A tyrosine sits on one helix of the target, a zinc finger Ogr/Delta-type domain-containing protein, with positively charged arginines and a lysine as neighbours. The binder, an antibody Fv, covers this tyrosine and the helices around it. All structures and effects on binding described here come from computer prediction, not from experiment.

Target sequence: MTTPICPKCHIESRLTTGKEIYPHRPDLHSKYYYKCDRCGGYVGCHGTTSNPLGTPADAHLRHARHVIHSIIDPLWKNQTPKKKARGKVYGYLSRKMEIPLSETHVGMFDIERCRQAYRLMKSVSFADIQREFSSDNGASQ

Starting Fv: VH: DVQLKQSGSSLVQPSQSLSVTCTVSGFSLRNDDVHWVRQSPGKGLEWLGVIIGFPVTFYNAAFISRLSITKDNSKSQVFFKMNSLQARDTAIYYCARFTDSPDVRLQQDYWGQGTSVTVSS VL: DIQVTQTPSSLSASLGGKVTITCKTSQDARRRIAWYQHKPGKGPRLLIHYTKNLVPGIPSRFSGSGSGRDYSFSISNLEPEDIATYYCLQVWFTETFGGGTKLEIK

Backbone model:
Amino acid sequence: MTTPICPKCHIESRLTTGKEIYPHRPDLHSKYYYKCDRCGGYVGCHGTTSNPLGTPADAHLRHARHVIHSIIDPLWKNQTPKKKARGKVYGYLSRKMEIPLSETHVGMFDIERCRQAYRLMKSVSFADIQREFSSDNGASQ
Amino acid sequence: DVQLKQSGSSLVQPSQSLSVTCTVSGFSLRNDDVHWVRQSPGKGLEWLGVIIGFPVTFYNAAFISRLSITKDNSKSQVFFKMNSLQARDTAIYYCARFTDSPDVRLQQDYWGQGTSVTVSS
Amino acid sequence: DIQVTQTPSSLSASLGGKVTITCKTSQDARRRIAWYQHKPGKGPRLLIHYTKNLVPGIPSRFSGSGSGRDYSFSISNLEPEDIATYYCLQVWFTETFGGGTKLEIK
């Protein structure tokens, strides 16, 4: 498990809890976070684990990442089966951004990748995504 | 009918701030983006930034330290503020809604009338 | 960031003639290039998006082409109303306008 590096300050972030990050939210006090002590940027962790959701971010970058999730998640969360739909959505995003699928991780996006993802996805429907992959099926075996 | 109407022209002294209000109609600021562009004699058109359908703004890196774009969705208003103006900032400032989709619905740009800003030397 | 170099900076041509303007980008712009017309006293007018797609209502004498880092815009059968400054805009990675081309008709 690798401690995330602050993308702004290029130093290792520090494992902490919601007691420090969100002192006014008792429901979050048992949750783990990674915080950059230079700039104050932070990122949450999966569930109750200390596995980071991405890299530390300031408020602006956190809001940008949240916007991307708000656009992308409804595309697949209302589909059946969800895992296949999610794979198509992230495959489409990877293809359109021209980055590896392994790097298509919103929690690791910088502000420029958030802007690019926003532009590409803001007017896209799940039907558009299916159409893209149907063209591939028609061109393949 | 989509319209973007800007506040009037300004004369600004060096080192002071510019404020421009863009009032939109025919679309919702909750659903669409508003861009800011200026036209100057020395550099032509320059993209300055965008405020998107969420309360998030993306800026041109050259301006990020002195530029603030905010909005009030209920008033259909976008607020542009630029600090520390110099003579080179003399320009016509535009708000705009760009076409950014292959969908027929958004097949053209809509631009404000422009706000002429002169920075006295 | 992607830098955009637009050439020429100015251009003089005859009515009924043809002109071509080029934009070179510092990185592959993936055909995300738009072309704008700007006349004094009016806001910029989008002519072409995605390298070659005419906006509805724009005459077919306007055209665009290109890929990678090299893009071109042409006006054929020049008319007096075409006197303007023309700009390319790359939108692959943020937004960057070219320096513009001032068209005069002699």
């Amino acid at each position: 498990m690798t401690t995330p590096i602050c993308p702004k300050c290029h130093i290792e972030s520090r494992l902490t809890t919601g007691k420090e990050i969100y002192p006014h939210r008792p429901d979050l006090h048992s949750k783990y976070y990674y915080k950059c002590d230079r700039c104050g940027g932070y990122v949450g962790c999966h569930g109750t684990t200390s596995n980071p959701l991405g890299t530390p971010a300031d408020a602006h970058l956190r809001h940008a990442r949240h916007v991307i999730h708000s656009i992308i998640d409804p595309l697949w969360k209302n589909q059946t089966p969800k895992k296949k739909a999610r794979g198509k959505v992230y495959g489409y995003l990877s293809r359109k951004m021209e980055i590896p699928l392994s790097e298509t991780h919103v929690g690791m996006f910088d502000i420029e990748r958030c802007r690019q993802a926003y532009r590409l996805m803001k007017s896209v429907s799940f039907a558009d995504i299916q159409r893209e992959f149907s063209s591939d099926n028609g061109a393949s075996q | 009918d989509v319209q973007l109407k800007q506040s009037g022209s300004s004369l600004v002294q060096p080192s002071q701030s510019l404020s421009v209000t863009c009032t939109v109609s025919g679309f919702s600021l909750r659903n669409d983006d508003v861009h800011w562009v200026r036209q100057s004699p020395g550099k032509g058109l320059e993209w300055l930034g965008v405020i998107i359908g969420f309360p998030v703004t993306f800026y041109n890196a050259a301006f990020i330290s002195r530029l603030s774009i905010t909005k009030d969705n209920s008033k259909s208003q976008v607020f542009f503020k630029m600090n520390s103006l110099q003579a080179r900032d003399t320009a016509i400032y535009y708000c705009a809604r760009f076409t950014d989709s292959p969908d027929v619905r958004l097949q053209q740009d809509y631009w404000g009338q422009g706000t002429s800003v002169t920075v006295s030397s | 960031d992607i830098q955009v170099t637009q050439t020429p900076s100015s251009l003089s041509a005859s009515l009924g003639g043809k002109v071509t303007i080029t934009c070179k980008t510092s990185q592959d712009a993936r055909r995300r290039i738009a072309w704008y017309q700007h006349k004094p006293g009016k806001g910029p007018r989008l002519l072409i998006h995605y390298t070659k797609n005419l906006v509805p209502g724009i005459p077919s004498r306007f055209s665009g082409s290109g890929s990678g880092r090299d893009y071109s815009f042409s006006i054929s059968n020049l008319e007096p109303e075409d006197i303007a400054t023309y700009y390319c805009l790359q939108v692959w990675f943020t937004e960057t306008f070219g320096g513009g081309t001032k068209l005069e008709i002699k």

Numbering is sequential along each chain. Binder residues are marked VH or VL, and unmarked residues belong to the target.

At the start, the tyrosine, Y118, meets VH CDR-H1 and CDR-H2. CDR-H2 also covers the helical stretch from H60 to I71, while the VL loops face M97, E98, E112, R115 and R119. Each design is made from the running best, initially this starting Fv, and compared with it.

## Design 1: VH 33

The mutation is D to L at position 33 of VH, in CDR-H1. The aspartate rests against Y118, hydrogen-bonds to it and forms a salt bridge with K122.

Predicted affinity falls sharply, and the starting Fv stays. No reliable binding arrangement emerges. Leucine has a similar size but can form neither polar bond, so the carboxylate is probably what matters.

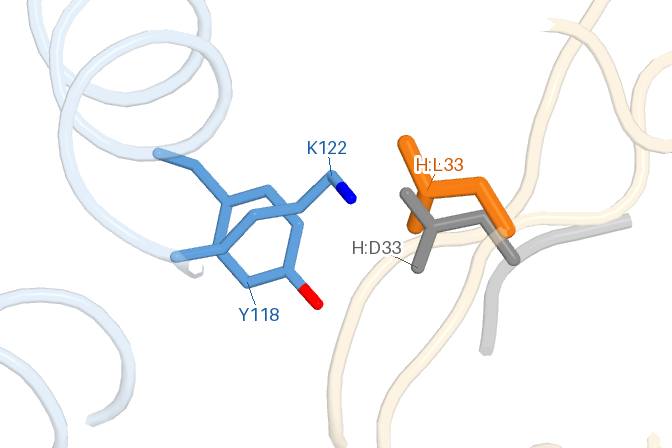
D to L at VH 33 beside Y118 and K122, with the old side chain gray, the new one orange and target residues blue. These views use one predicted model apiece and draw its polar contacts as dashes; a bond that most other predictions lack is treated as absent in the text.

## Design 2: VH 54 and VL 94

This design pairs F to Y at position 54 of VH with T to D at position 94 of VL. The CDR-H2 phenylalanine lies against V67, S70 and I71, and the CDR-L3 threonine has a backbone hydrogen bond with R119.

The pair is dropped after a large fall in predicted affinity. VH Y54 retains only V67, and VL D94 just grazes R119. A hydroxyl may suit the largely nonpolar patch poorly, but either mutation could be responsible.

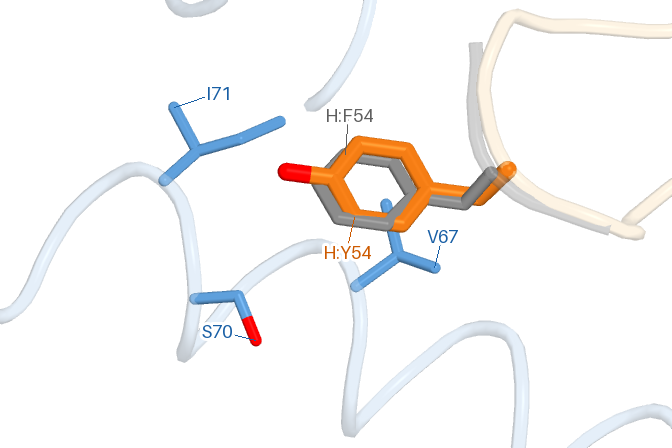
F to Y at VH 54, with target V67, S70 and I71.

## Design 3: VL 92

In CDR-L3, the mutation is W to F at position 92 of VL. The tryptophan lies against M97 and E98.

Predicted affinity holds about level, so the tryptophan stays. Phenylalanine keeps these contacts, also touches Q116, and makes backbone hydrogen bonds with Q116 and R119. The smaller aromatic ring apparently does the same job.

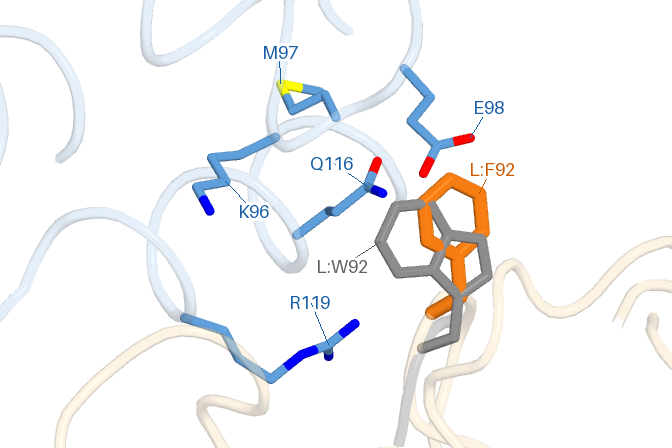
W to F at VL 92, with target K96, M97, E98, Q116 and R119.

## Design 4: VH 105 and VL 93

Here R to P at position 105 of VH accompanies F to L at position 93 of VL. The CDR-H3 arginine has no lasting target contact, while the CDR-L3 phenylalanine leans on E112.

Predicted affinity rises, making this the running best. VH P105 also has no lasting contact, and VL L93 only brushes E112, Q116 and R119, so the contacts do not explain the gain. Proline might stiffen its loop, or losing an arginine might help near a positive surface, but neither mutation is tested alone.

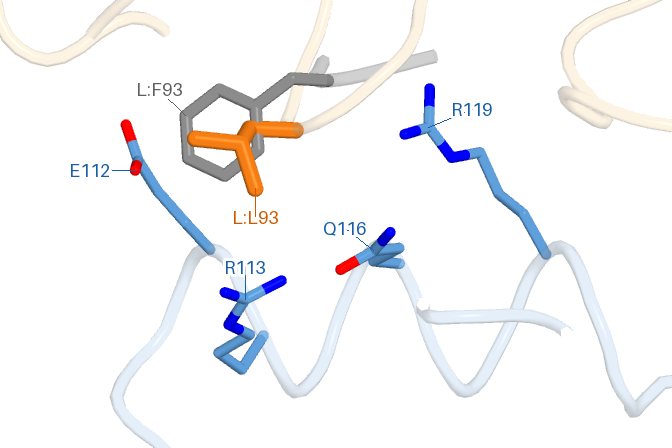
F to L at VL 93, with target E112, R113, Q116 and R119.

## Design 5: VL 92

The mutation is W to M at position 92 of VL. In the running best, the tryptophan touches M97 and E98 and has backbone hydrogen bonds with Q116 and R119.

Predicted affinity falls steeply, and the tryptophan is retained. Methionine keeps only the backbone bond to R119. Since phenylalanine was tolerated, the position seems to need a flat, rigid ring rather than just a hydrophobic side chain.

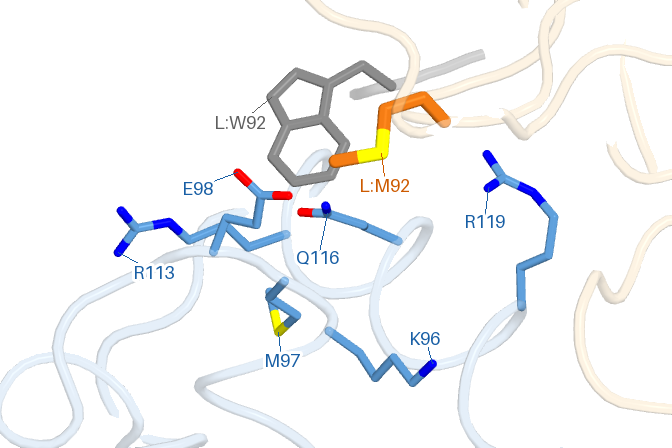
W to M at VL 92, with target K96, M97, E98, R113, Q116 and R119.

## Design 6: VH 52

This design makes I to K at position 52 of VH, where the CDR-H2 isoleucine presses against Y118.

A large fall in predicted affinity rules it out, and the model finds no dependable placement for the Fv. Lysine probably spoils a nonpolar contact while bringing positive charge close to R115 and R119.

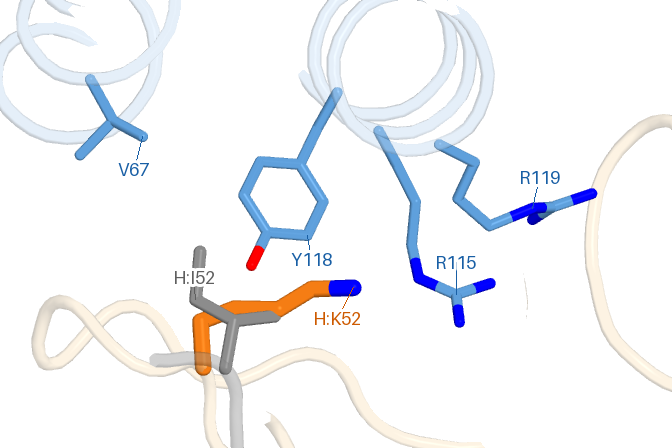
I to K at VH 52, with target V67, R115, Y118 and R119.

## Design 7: VL 91

The mutation is V to Y at position 91 of VL, in CDR-L3. The valine engages R119 through a backbone hydrogen bond.

This becomes the running best, as predicted affinity rises. Tyrosine makes the same bond and adds no direct contact, leaving the gain without a clear explanation. Its ring may support the loops from within. Elsewhere, VL D1 no longer sits close to the like-charged E112, which could also help.

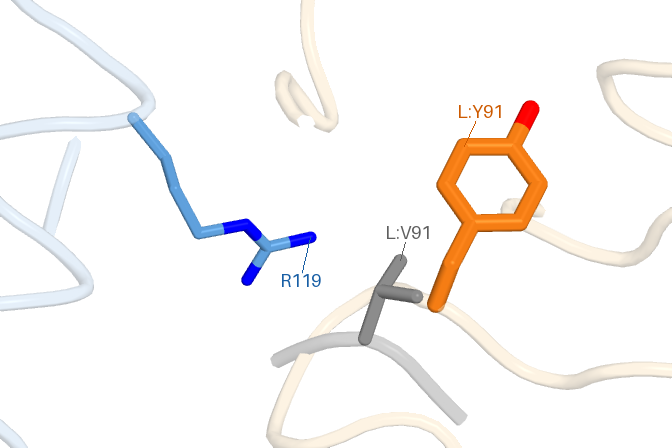
V to Y at VL 91, with target R119.

## Design 8: VH 103 and VL 93

D to G at position 103 of VH comes with L to V at position 93 of VL. The CDR-H3 aspartate forms a salt bridge with K96, and the leucine lightly touches Q116 and R119.

Predicted affinity falls a long way, so neither is kept. VH G103 has no stable contact, VL V93 settles against E112, and VH D100 loses a backbone bond with R119. The missing salt bridge and a looser CDR-H3 are plausible causes, though the valine may contribute.

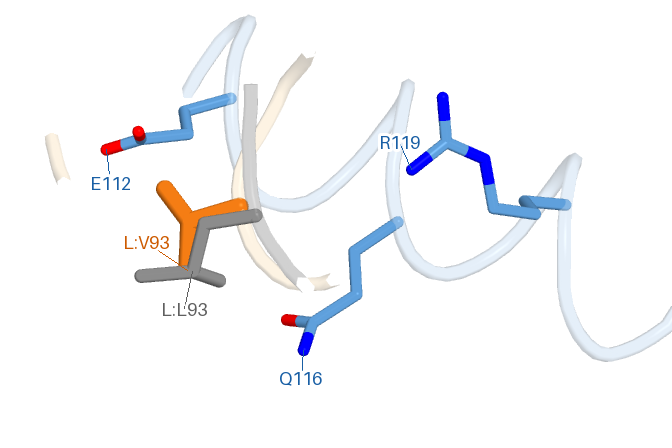
L to V at VL 93, with target E112, Q116 and R119.

## Design 9: VH 58

The mutation is F to D at position 58 of VH. This CDR-H2 ring sits against A64, I111 and R115.

Predicted affinity falls drastically, leaving the running best in place. The complex cannot be modelled with confidence. Although aspartate could in principle pair with R115, it removes the ring and puts a charge beside nonpolar A64 and I111, probably at a greater cost.

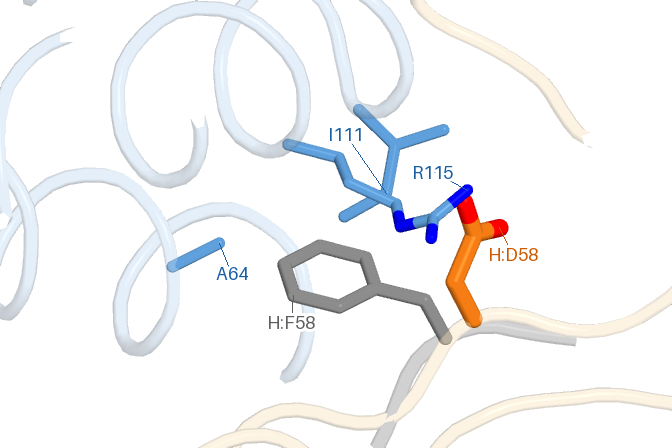
F to D at VH 58, with the variant laid onto the earlier design's pose beside target A64, I111 and R115.

## Design 10: VH 103 and VL 30

This design combines D to E at position 103 of VH with R to G at position 30 of VL, in CDR-L1. The aspartate forms a salt bridge with K96, and the arginine forms one with E98.

Predicted affinity falls, and both are discarded. VH E103 preserves its salt bridge, whereas VL G30 hardly reaches E98. That lost charge pair is a likely cause, but CDR-H3 also loses hydrogen bonds with R119, so the longer glutamate may share the blame.

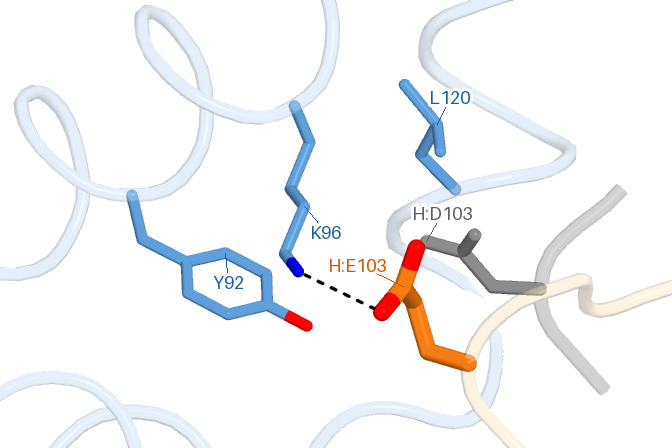
D to E at VH 103, with target Y92, K96 and L120.

## Design 11: VL 94

The mutation is T to S at position 94 of VL. At this stage the threonine only skims R115.

There is no real change in predicted affinity, and threonine remains. Serine hydrogen-bonds to R115, but such a bond may gain little if it merely replaces bonds to water.

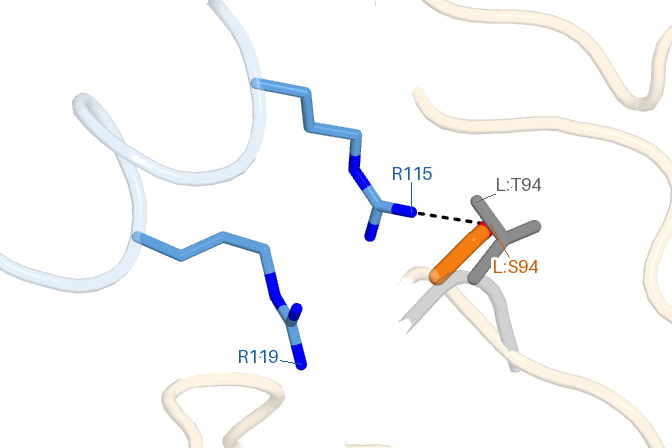
T to S at VL 94, with target R115 and R119.

## Design 12: VH 56

In CDR-H2, the mutation is V to F at position 56 of VH. The valine touches H63 and A64.

Predicted affinity rises, and the design takes over as the running best. Phenylalanine spans H60, H63, A64 and V67. Nearby, VH F54 gains contact with S70, and VH F58 with C114 and Y118. The larger ring likely covers the helix more fully and helps seat the whole loop.

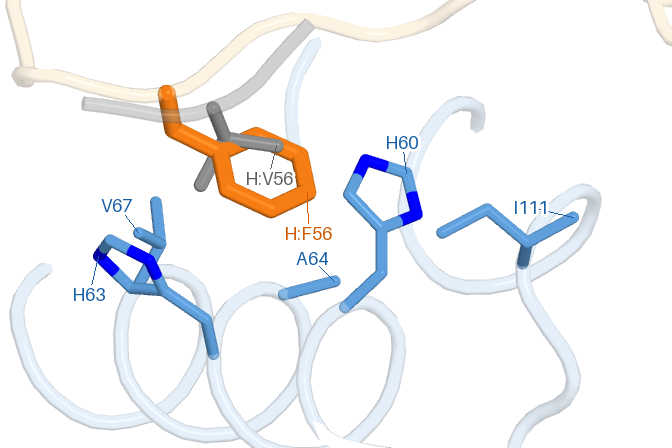
V to F at VH 56, with target H60, H63, A64, V67 and I111.

## Design 13: VH 56

The mutation is F to G at position 56 of VH, where the ring lies along H60, H63, A64 and V67.

Phenylalanine stays, because predicted affinity falls heavily. Glycine makes only faint contact with H63, while VH T57 loses its backbone bond with H60 and VH F58 leaves I111. This suggests that bulk here both covers the helix and steadies neighbouring residues.

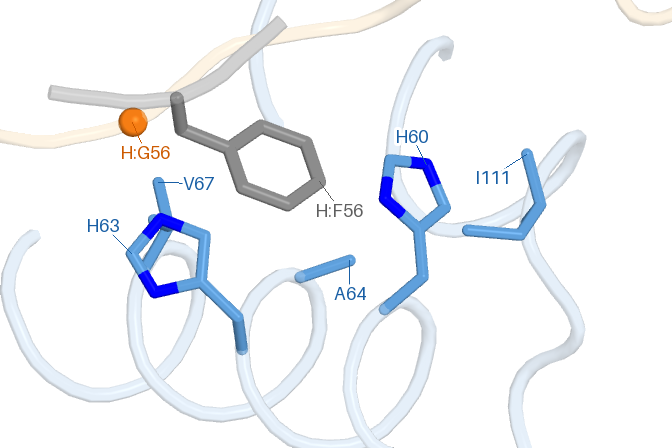
F to G at VH 56, with target H60, H63, A64, V67 and I111.

## Design 14: VH 56 and VL 92

F to H at position 56 of VH is joined by W to Q at position 92 of VL. The phenylalanine covers H60, H63, A64 and V67. The tryptophan touches E98 and has backbone bonds with Q116 and R119.

Predicted affinity falls far below the running best, which stands. VH H56 keeps the ring's contacts and adds a hydrogen bond to H63, but VL Q92 scarcely meets Q116 and R119. The earlier methionine result points to the loss of the VL ring, although a cost from the more polar histidine cannot be excluded.

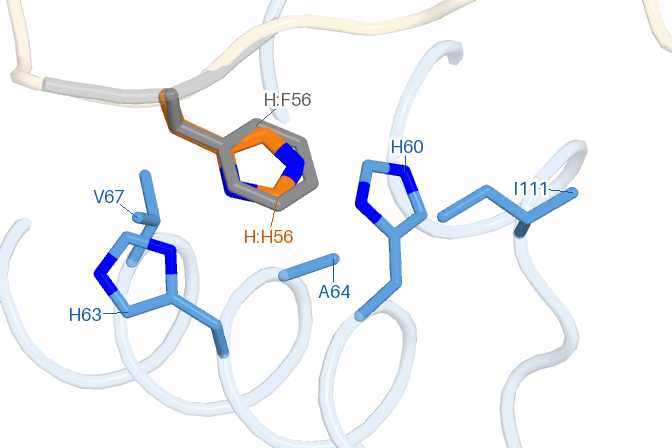
F to H at VH 56, with target H60, H63, A64, V67 and I111.

## Design 15: VH 102

The mutation is P to A at position 102 of VH. This CDR-H3 proline rests on R119 and L120.

Predicted affinity is essentially unchanged, and proline is kept. Alanine touches the same residues, so a small nonpolar side chain seems sufficient. Hydrogen bonds from VH S101 and VL W92 disappear without an evident penalty.

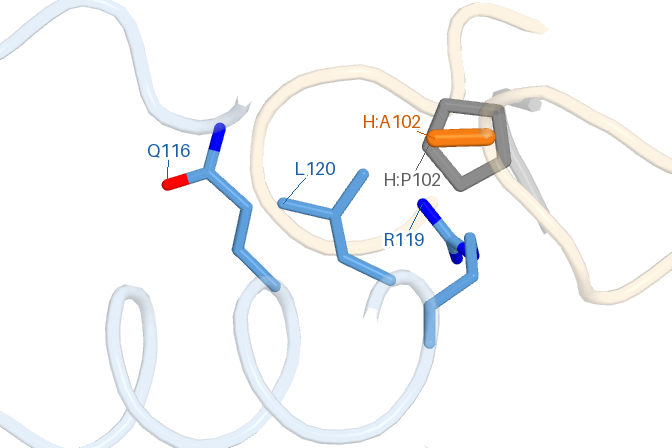
P to A at VH 102, with target Q116, R119 and L120.

## Design 16: VH 58

The mutation is F to V at position 58 of VH. The ring now contacts I111, C114, R115 and Y118.

The fall in predicted affinity is large, and the mutation is rejected. Valine reaches only R115, and VH F56 trades H60 and H63 for I111 and C114, as though filling the gap. Together with the aspartate result, this suggests that the position needs bulk as well as nonpolar character.

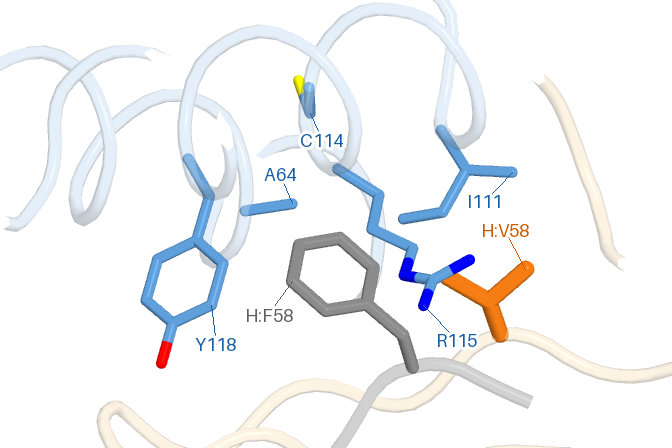
F to V at VH 58, with target A64, I111, C114, R115 and Y118.

## The resulting Fv

Design 12 is the best overall, with a confidently modelled interface and predicted affinity far above the start. It carries R to P at position 105 and V to F at position 56 of VH, plus V to Y at position 91 and F to L at position 93 of VL.

Final Fv: VH: DVQLKQSGSSLVQPSQSLSVTCTVSGFSLRNDDVHWVRQSPGKGLEWLGVIIGFPFTFYNAAFISRLSITKDNSKSQVFFKMNSLQARDTAIYYCARFTDSPDVPLQQDYWGQGTSVTVSS VL: DIQVTQTPSSLSASLGGKVTITCKTSQDARRRIAWYQHKPGKGPRLLIHYTKNLVPGIPSRFSGSGSGRDYSFSISNLEPEDIATYYCLQYWLTETFGGGTKLEIK

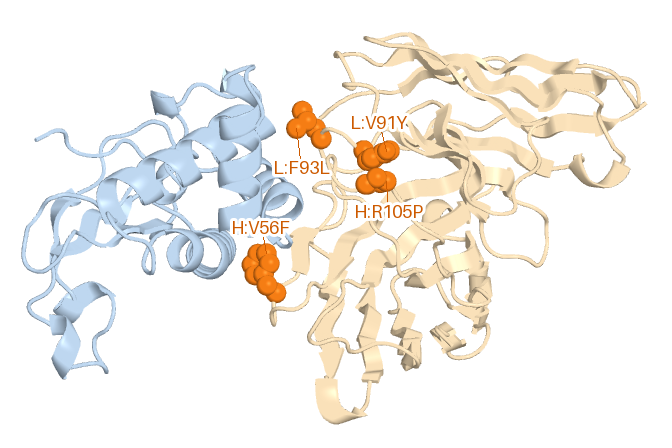
The whole final complex, with the target pale blue, the binder pale orange and side chains that differ from the start shown as orange spheres.

## What this target wants

The predictions favor large nonpolar side chains in CDR-H2: phenylalanine at VH 56 along H60 to V67, phenylalanine at VH 58 against I111, C114, R115 and Y118, and isoleucine at VH 52 on Y118. VH F54 extends this cover to I71, though it is changed only in a paired design.

Around that core, they favor complementary charges, most clearly VH D33 at Y118 and K122. The salt bridges from VH D103 to K96 and from VL R30 to E98 also look worth keeping, on less direct evidence. In CDR-L3, they favor an aromatic ring at VL 92 beside E98, and tyrosine over valine at VL 91. VH P105 and VL L93 are supported only as a pair, while VH 102 tolerates alanine and VL 94 serine.

The predictions argue against lysine at VH 52, aspartate at VH 58, much smaller side chains at VH 56 or 58, a nonpolar replacement for VH D33, and a flexible chain in place of the ring at VL 92.